The surface in question is formed by two helical stretches, a little strand and the N-terminal loop of a nucleotidyltransferase domain-containing protein from Phycisphaerales. Our binder is a nanobody of 117 residues, with the usual three variable loops, CDR1, CDR2 and CDR3.

Target: MGQRNNMLVINGVSFDLDAISSLCRRAGVVRAYLFGSILTDRFTPQSDVDILVETDADHRPGLLALGGLQMDLSELVGRTVHLSMLSGVPMEDRRRLLSGARVLDAA

Starting nanobody: QVQLAESGGGLVQPGGSLRLSCSASGGDSRIYYMGWYRQAPGKQRELVASISMLSSGSTNYADSVKGRFTISRDNVEKRVYLEMNNLKPEDTAVYYCNAATSRADYWGQGTQVTVSS

Backbone model:
């Protein structure tokens, strides 16, 4: 049995979920989500793609690793990607943000 | 199908150095990472080092090799190098080149590295 084709297409943007998972895992990210305008009808050809990430508390990536991940994801997706850390979201906003988010990396 | 060609293994004394090389050819799939894994007799295969083949060139190393091994790339030629310095007997293993794509991980046939006095 060959490769799985694990593509997600939202608002005309293609997300290669296996590639995203590979990049995230290698950067120390344990889960990734789409959020923001990509999930709404306000998304335009000029819109950035917002991705929220969770990291392993015991193996947290440094700023250089996260910057590299953002750059590589932007190249993979073909649009500017902005990474946000879940740990950087105020506690009171996390449930709301996650309830509207779409899982990209379901490891 | 991506084909991986490895070279550079051999026998070396403790404290010595070796440089492994791996080139990727063929296949239609974009390679996102290349790297090296190793497997000693009776042990599981473990990551040694990997490098992004995308814009960042980000690297990862196993803790046991940090400061001694350096991975580098030639992204145009789809080639990676592992410079291994201050080699120790515990580095003895078969070293496998790996290329990660969206379709699959691809593996070389392996090259033996033996560190012995």
């Amino acid at each position: 049995m060959g490769q799985r084709n694990n593509m997600l297409v939202i608002n005309g943007v293609s997300f290669d979920l296996d590639a995203i998972s590979s990049l995230c895992r290698r950067a120390g990210v344990v889960r990734a989500y789409l959020f923001g305008s990509i999930l709404t009808d306000r998304f335009t050809p000029q819109s950035d793609v917002d991705i929220l990430v969770e990291t392993d508390a015991d193996h947290r990536p440094g700023l250089l690793a996260l910057g590299g991940l953002q750059m590589d994801l932007s190249e993979l997706v073909g649009r500017t990607v902005h990474l946000s850390m879940l740990s950087g979201v105020p506690m009171e906003d996390r449930r709301r943000l996650l309830s509207g988010a779409r899982v990209l990396d379901a490891a | 199908q991506v084909q991986l060609a490895e070279s550079g293994g051999g026998l070396v004394q403790p404290g010595g150095s070796l440089r492994l090389s791996c080139s990727a050819s063929g296949g239609d799939s974009r390679i996102y990472y290349m790297g090296w894994y190793r497997q000693a007799p009776g042990k599981q295969r473990e990551l040694v080092a990997s490098i992004s083949m995308l814009s960042s060139g980000s690297t990862n190393y196993a803790d046991s090799v940090k400061g001694r091994f350096t991975i580098s790339r030639d992204n145009v030629e789809k080639r990676v190098y592992l410079e291994m310095n201050n080699l120790k007997p515990e580095d003895t293993a078969v070293y496998y080149c790996n290329a990660a794509t969206s379709r699959a991980d691809y593996w070389g046939q392996g090259t033996q590295v033996t560190v012995s006095s």

Residues are numbered sequentially along each chain, not by an antibody scheme. Every structure and every effect on binding here is computed, and none is measured. Each mutant is made from the running best and compared with it. We begin with the starting nanobody, which the prediction cannot place on the target with confidence.

Problem: Would you rate S56Y/D105Y as positive, negative or null for predicted affinity?

Solution: Negative, most likely. Tyrosines replace a small CDR2 serine and an acidic CDR3 aspartate. Neither parent nor mutant has a reliable pose, so contacts cannot explain the decline, and we keep the starting sequence.

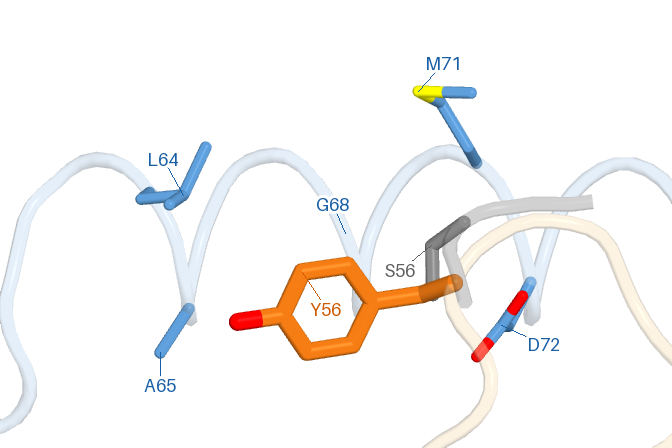
S56Y near target Gly68, Met71 and Asp72, with the old side chain in gray, the new one in orange and target residues in blue. Only one of the repeated predictions is pictured each time, with dashes for its possible hydrogen bonds; the description keeps to bonds found in a majority of the models.

Problem: Following L54K, how does the binder compare with the running best?

Solution: It is predicted to bind worse. A hydrophobic CDR2 side chain becomes a flexible, charged one. The position on the target is uncertain before and after, leaving no contacts to reason from. Leu54 stays.

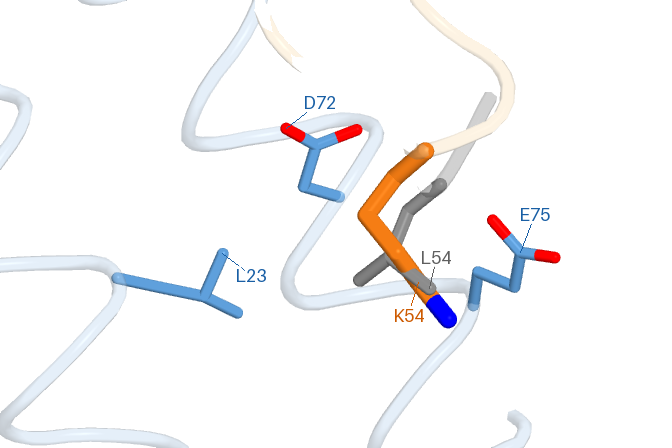
L54K with target Leu23, Asp72 and Glu75.

Problem: Does S52G improve complementarity with the target?

Solution: No, predicted binding worsens. Glycine removes a hydroxyl from CDR2 and loosens the backbone. Either might matter, but without a dependable pose we cannot tell. We retain Ser52.

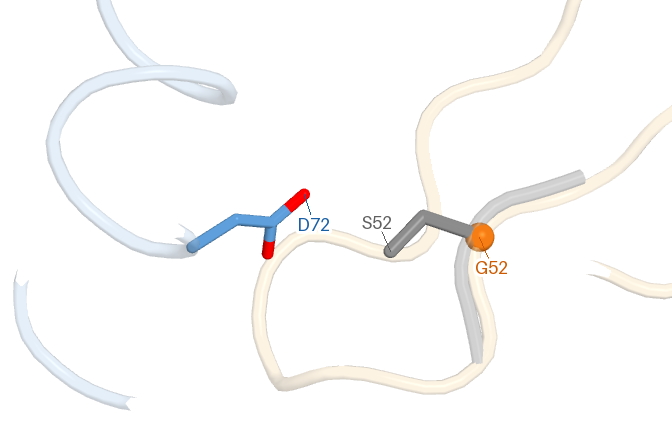
S52G beside target Asp72.

Problem: So if we introduce R30T/Y33L, does binding go down?

Solution: No, it is predicted to go up, and a confident pose appears. Of these CDR1 residues, Thr30 makes no lasting contact, while Leu33 rests against the target's helical Ser22, Leu23 and Arg26. Leucine plausibly suits a patch made of another leucine and the hydrocarbon stem of an arginine, although the paired replacements prevent us from crediting it alone. This mutant becomes the running best.

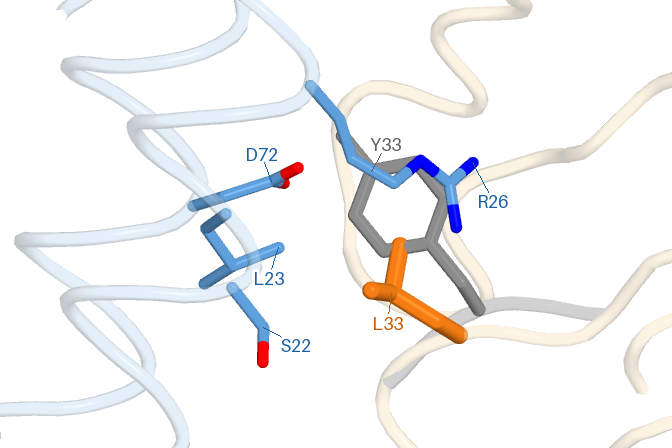
Y33L with target Ser22, Leu23, Arg26 and Asp72.

Problem: Can you check whether S29L/L33D gives the target a stronger partner than the running best?

Solution: No, a far weaker one is predicted. In CDR1, Ser29 has no stable contact to lose, but Leu33 covers target Ser22, Leu23 and Arg26. The mutant has no trustworthy pose. Putting a short, charged aspartate against that leucine is a likely cost, though Leu29 may contribute. We take neither replacement.

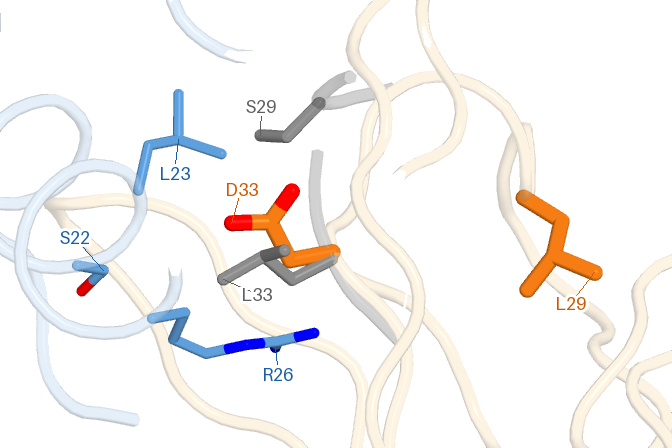
S29L/L33D overlaid on the earlier pose, with target Ser22, Leu23 and Arg26.

Problem: Is S102A/R103A positive, negative or null for affinity?

Solution: Strongly negative, by prediction. In CDR3, Ser102 only grazes target Arg4 and Asp16, and Arg103 forms a backbone-to-backbone hydrogen bond with target Arg4. Alanine could keep such a bond, so these contacts do not readily explain why the pose becomes uncertain. Perhaps the loop changes shape. The running best stands.

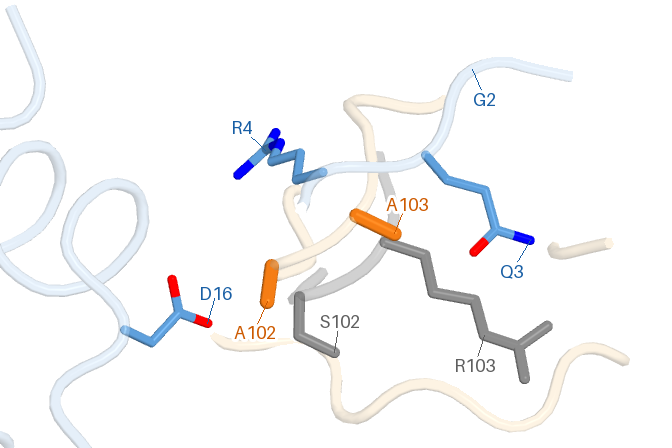
S102A/R103A overlaid on the earlier pose, with target Gly2, Gln3, Arg4 and Asp16.

Problem: After L54I, how does the binder compare with the running best?

Solution: It is expected to bind far worse. The binder's Leu54 lies against target Asp72 and Glu75, on the second helical stretch, whereas the isoleucine mutant cannot be placed reliably. Isoleucine is just as large and similarly hydrophobic but branches closer to the backbone, which suggests that shape matters here. We keep leucine.

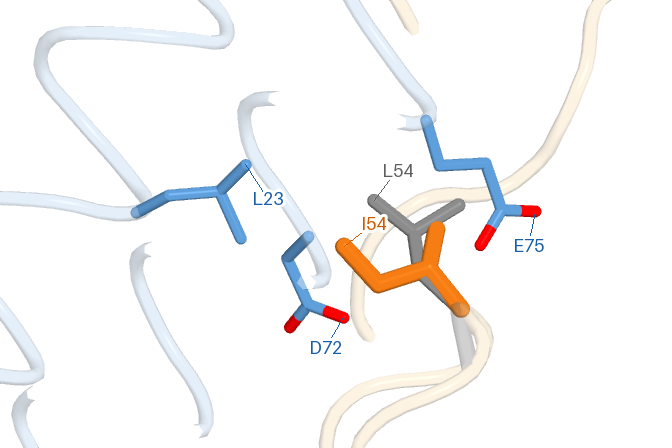
L54I overlaid on the earlier pose, with target Leu23, Asp72 and Glu75.

Problem: Does L33Q/S56K make for a better fit at the interface?

Solution: No, modelled binding worsens sharply, and confidence in the pose goes too. Glutamine puts a polar amide where Leu33 meets target Ser22, Leu23 and Arg26. Lysine displaces Ser56, which nestles against target Gly68 and hydrogen-bonds to Asp72. A positive charge near aspartate sounds attractive, but a long side chain may not fit so close to the helix. Either replacement could be responsible, and both are dropped.

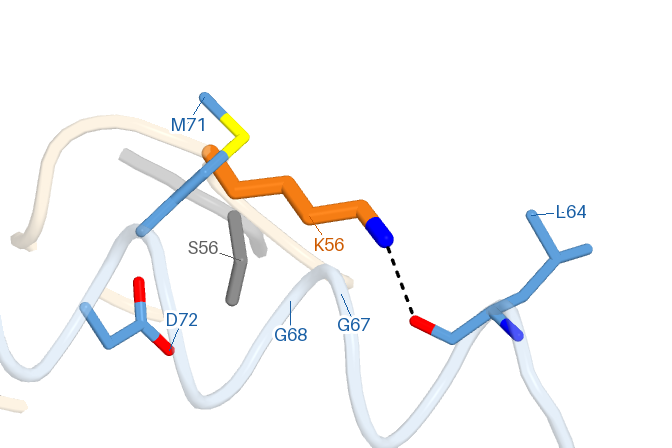
S56K with target Gly68, Met71 and Asp72.

Problem: If we introduce S52N, does binding go down?

Solution: Yes, the predicted drop is large. We can now see that the binder's Ser52 hydrogen-bonds to target Asp72. Asparagine can also donate a hydrogen bond, yet its mutant has no settled pose. Together with the earlier glycine result, this suggests a need for a polar group with serine's short reach. Ser52 remains.

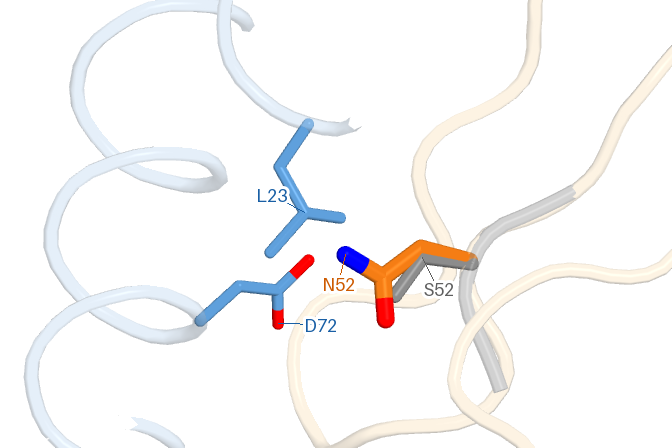
S52N overlaid on the earlier pose, with target Leu23 and Asp72.

Problem: Could S52H/L54D give the target a stronger partner?

Solution: No, a much weaker one in the model, with no reliable placement. A bulky ring replaces the serine that bonds to target Asp72, and a negative charge replaces the leucine lying on target Asp72 and Glu75. Crowding and repulsion are both plausible, and this pair cannot separate them. We leave CDR2 as it is.

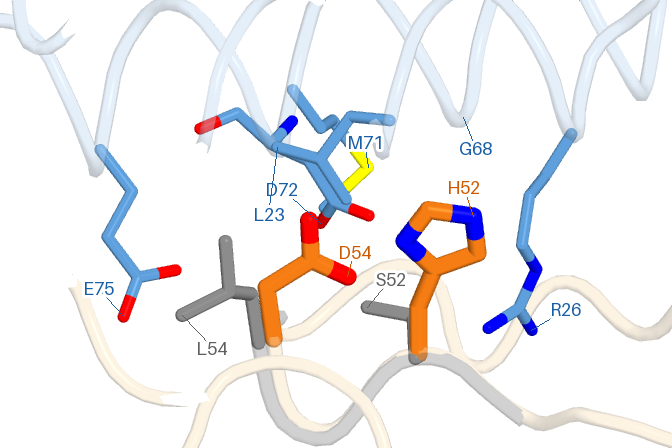
S52H/L54D overlaid on the earlier pose, with target Leu23, Asp72 and Glu75.

Problem: How would you rate L33F for affinity: positive, negative or null?

Solution: Negative, most likely, in the prediction. Leucine's packing against target Ser22, Leu23 and Arg26 gives way to an uncertain pose. Phenylalanine is hydrophobic too, so we infer that a broad, rigid ring fits this spot less well, which agrees with the starting tyrosine. Leu33 is kept.

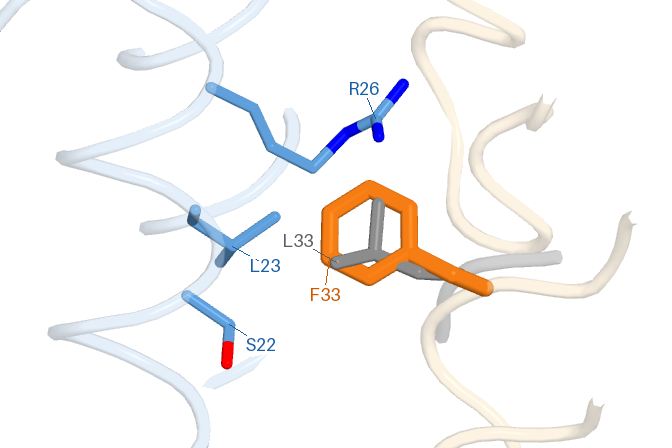
L33F with target Ser22, Leu23 and Arg26.

Problem: With Y32R/R103E in place, how does the binder compare with the running best?

Solution: Its predicted binding is far worse. Tyr32 in CDR1 covers the target's nonpolar Ala19 and Leu23, where a charged arginine seems a poor substitute. Meanwhile the charge reverses at binder position 103, whose backbone bonds to target Arg4. With no dependable pose for the mutant, we cannot divide the loss between them, and neither is carried forward.

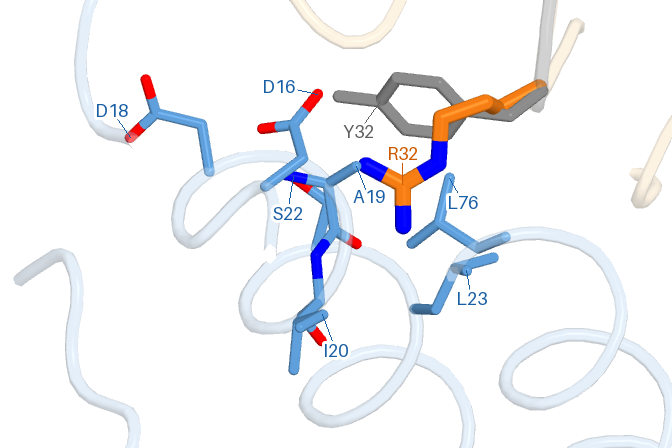
Y32R overlaid on the earlier pose, with target Asp16, Ala19, Ser22 and Leu23.

Problem: Does L33E/A104G improve complementarity with the target?

Solution: No, computed binding falls steeply and the pose becomes doubtful. Glutamate might be expected to pair with target Arg26, but it sacrifices leucine's nonpolar contact with that residue, Ser22 and Leu23. Ala104 only brushes target Gly2 and Arg4, though glycine there could loosen CDR3. The running best is unchanged.

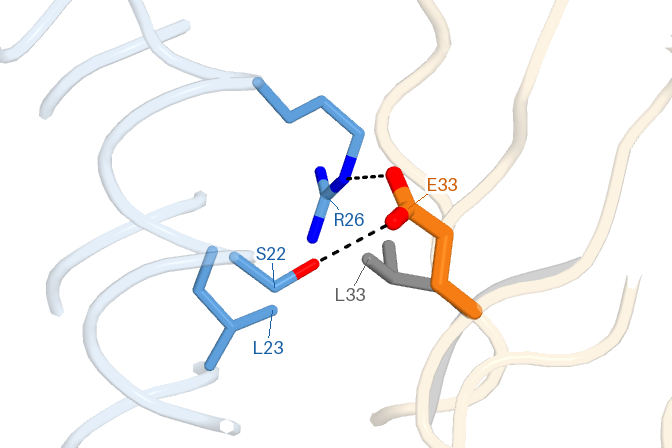
L33E with target Ser22, Leu23 and Arg26.

Problem: So if we introduce A100E, does binding go down?

Solution: No, it is predicted to rise greatly. Ala100 in CDR3 makes no consistent contact, whereas Glu100 reaches the target to hydrogen-bond with Ser22 and form a salt bridge with Arg26. The binder's framework joins in, Tyr37 hydrogen-bonding to that arginine and Leu47 packing against it. Here an acid seems to pay because it adds a charge partner while leaving Leu33 in place. This mutant is the new running best.

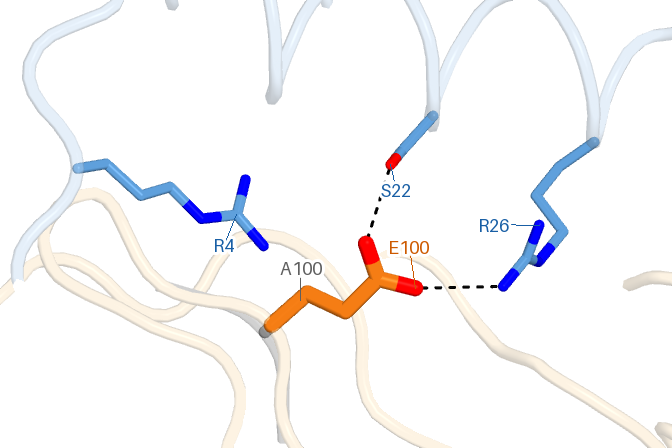
A100E with target Arg4, Ser22 and Arg26.

Problem: Can you check whether L54Q offers the target a stronger partner than the running best?

Solution: No, a far weaker one is expected. Leu54 still lies along target Asp72 and Glu75, and with glutamine the pose is no longer reliable, even with Glu100 present. Acidic neighbors do not necessarily call for a polar partner, since their stems offer a packing surface. Lysine and isoleucine also lose here, so leucine's shape and nonpolar character probably both count. We keep it.

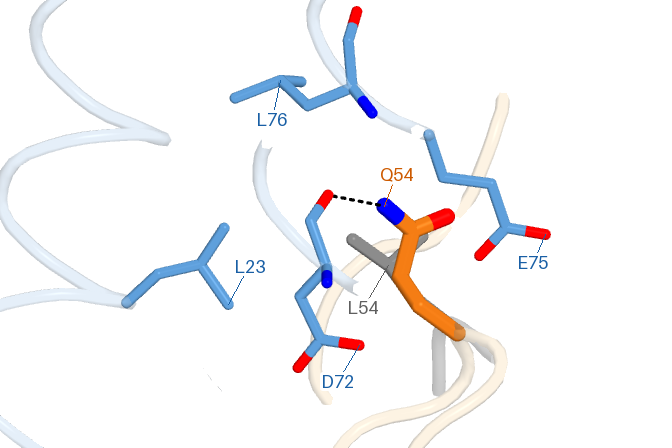
L54Q overlaid on the earlier pose is not implied; the close-up shows L54Q with target Leu23, Asp72, Glu75 and Leu76.

Problem: Rate S58F/R103N as positive, negative or null for predicted affinity.

Solution: Positive, most likely. Ser58 in CDR2 scarcely reaches target Gly68, but Phe58 spans both helical stretches, touching Leu23, Arg26, Ala27, Gly68 and Asp72. Asn103 preserves the backbone bond to target Arg4. Elsewhere, binder Ser56 gains packing with target Met71, while Tyr32 loses contact with target Leu23 and Ser50 loses a hydrogen bond to target Arg26. The ring filling open space is an appealing explanation, but it is not tested alone. Both replacements enter the running best.

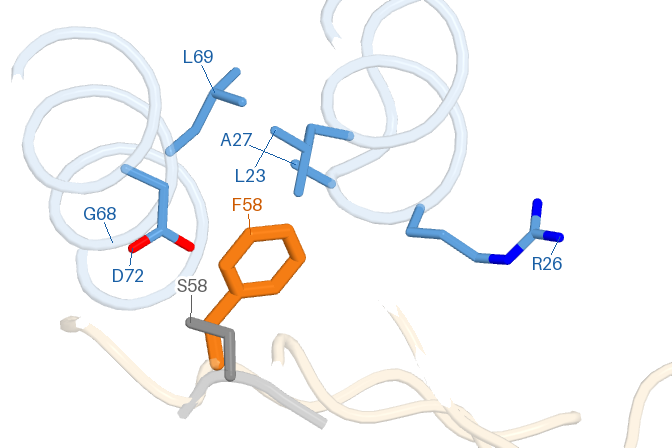
S58F with target Leu23, Arg26, Ala27, Gly68, Leu69 and Asp72.

Problem: Following T30R/T101D, how does the binder compare with the running best?

Solution: It is predicted to bind better. Thr30 has no steady partner, and the restored Arg30 forms a salt bridge with target Glu75. In CDR3, Thr101 makes only glancing contact with target Arg4, while Asp101 makes a hydrogen bond to it involving the backbone. Each charge sits near its opposite, so both may help, though their shares are unknown. We adopt both.

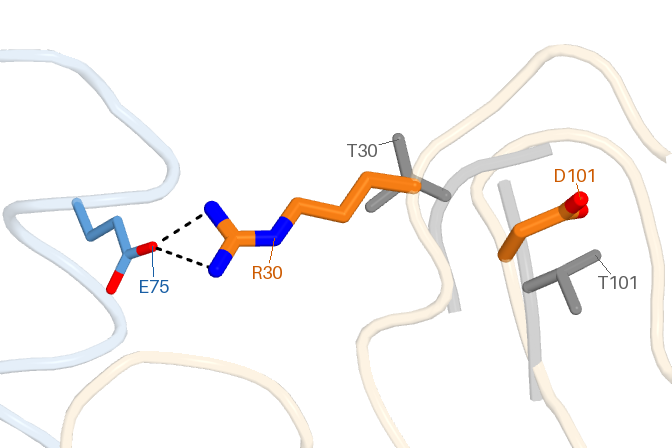
T30R/T101D with target Glu75.

This last mutant is the best overall, with a confident interface and predicted binding far better than at the start. It carries Y33L/S58F/A100E/T101D/R103N, with position 30 back at arginine.

Final nanobody: QVQLAESGGGLVQPGGSLRLSCSASGGDSRIYLMGWYRQAPGKQRELVASISMLSSGFTNYADSVKGRFTISRDNVEKRVYLEMNNLKPEDTAVYYCNAEDSNADYWGQGTQVTVSS

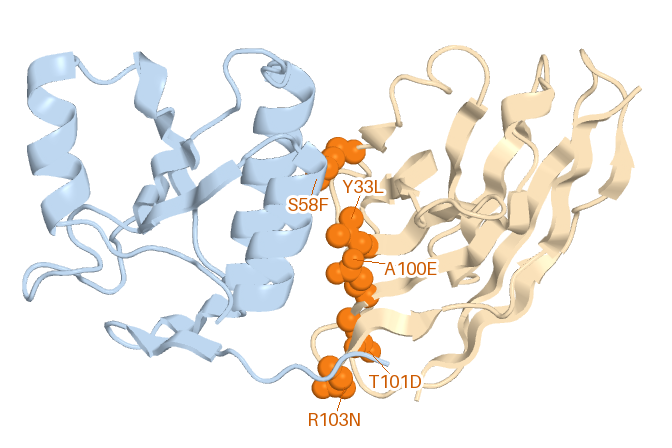
The final complex, with the target in pale blue, the binder in pale orange and side chains that differ from the start as orange spheres.

What, then, does this target want? The predictions favor nonpolar packing around its Leu23, supplied by a leucine at binder position 33 and a phenylalanine at 58, with binder Tyr32 on nearby target Ala19. They favor acids facing the target's arginines. Binder Glu100, the clearest gain from a single replacement, bridges Arg4 and Arg26 in the final model. Binder Asp105 also pairs with Arg4, which takes backbone hydrogen bonds at binder positions 101 and 103, while framework Tyr37, Ser50 and Asn60 gather around Arg26.

Along the target's Asp72 and Glu75, the predictions favor small hydroxyl side chains at binder positions 52, 55 and 56, leucine specifically at 54, and arginine at 30 to meet Glu75. They argue against aromatic rings at 33, against departing from Ser52 or Leu54, and, on the weaker evidence of paired replacements, against polar or charged residues at 33, arginine at 32 and bulk at 56. In these models, charge is best added from a position that has no contact to give up.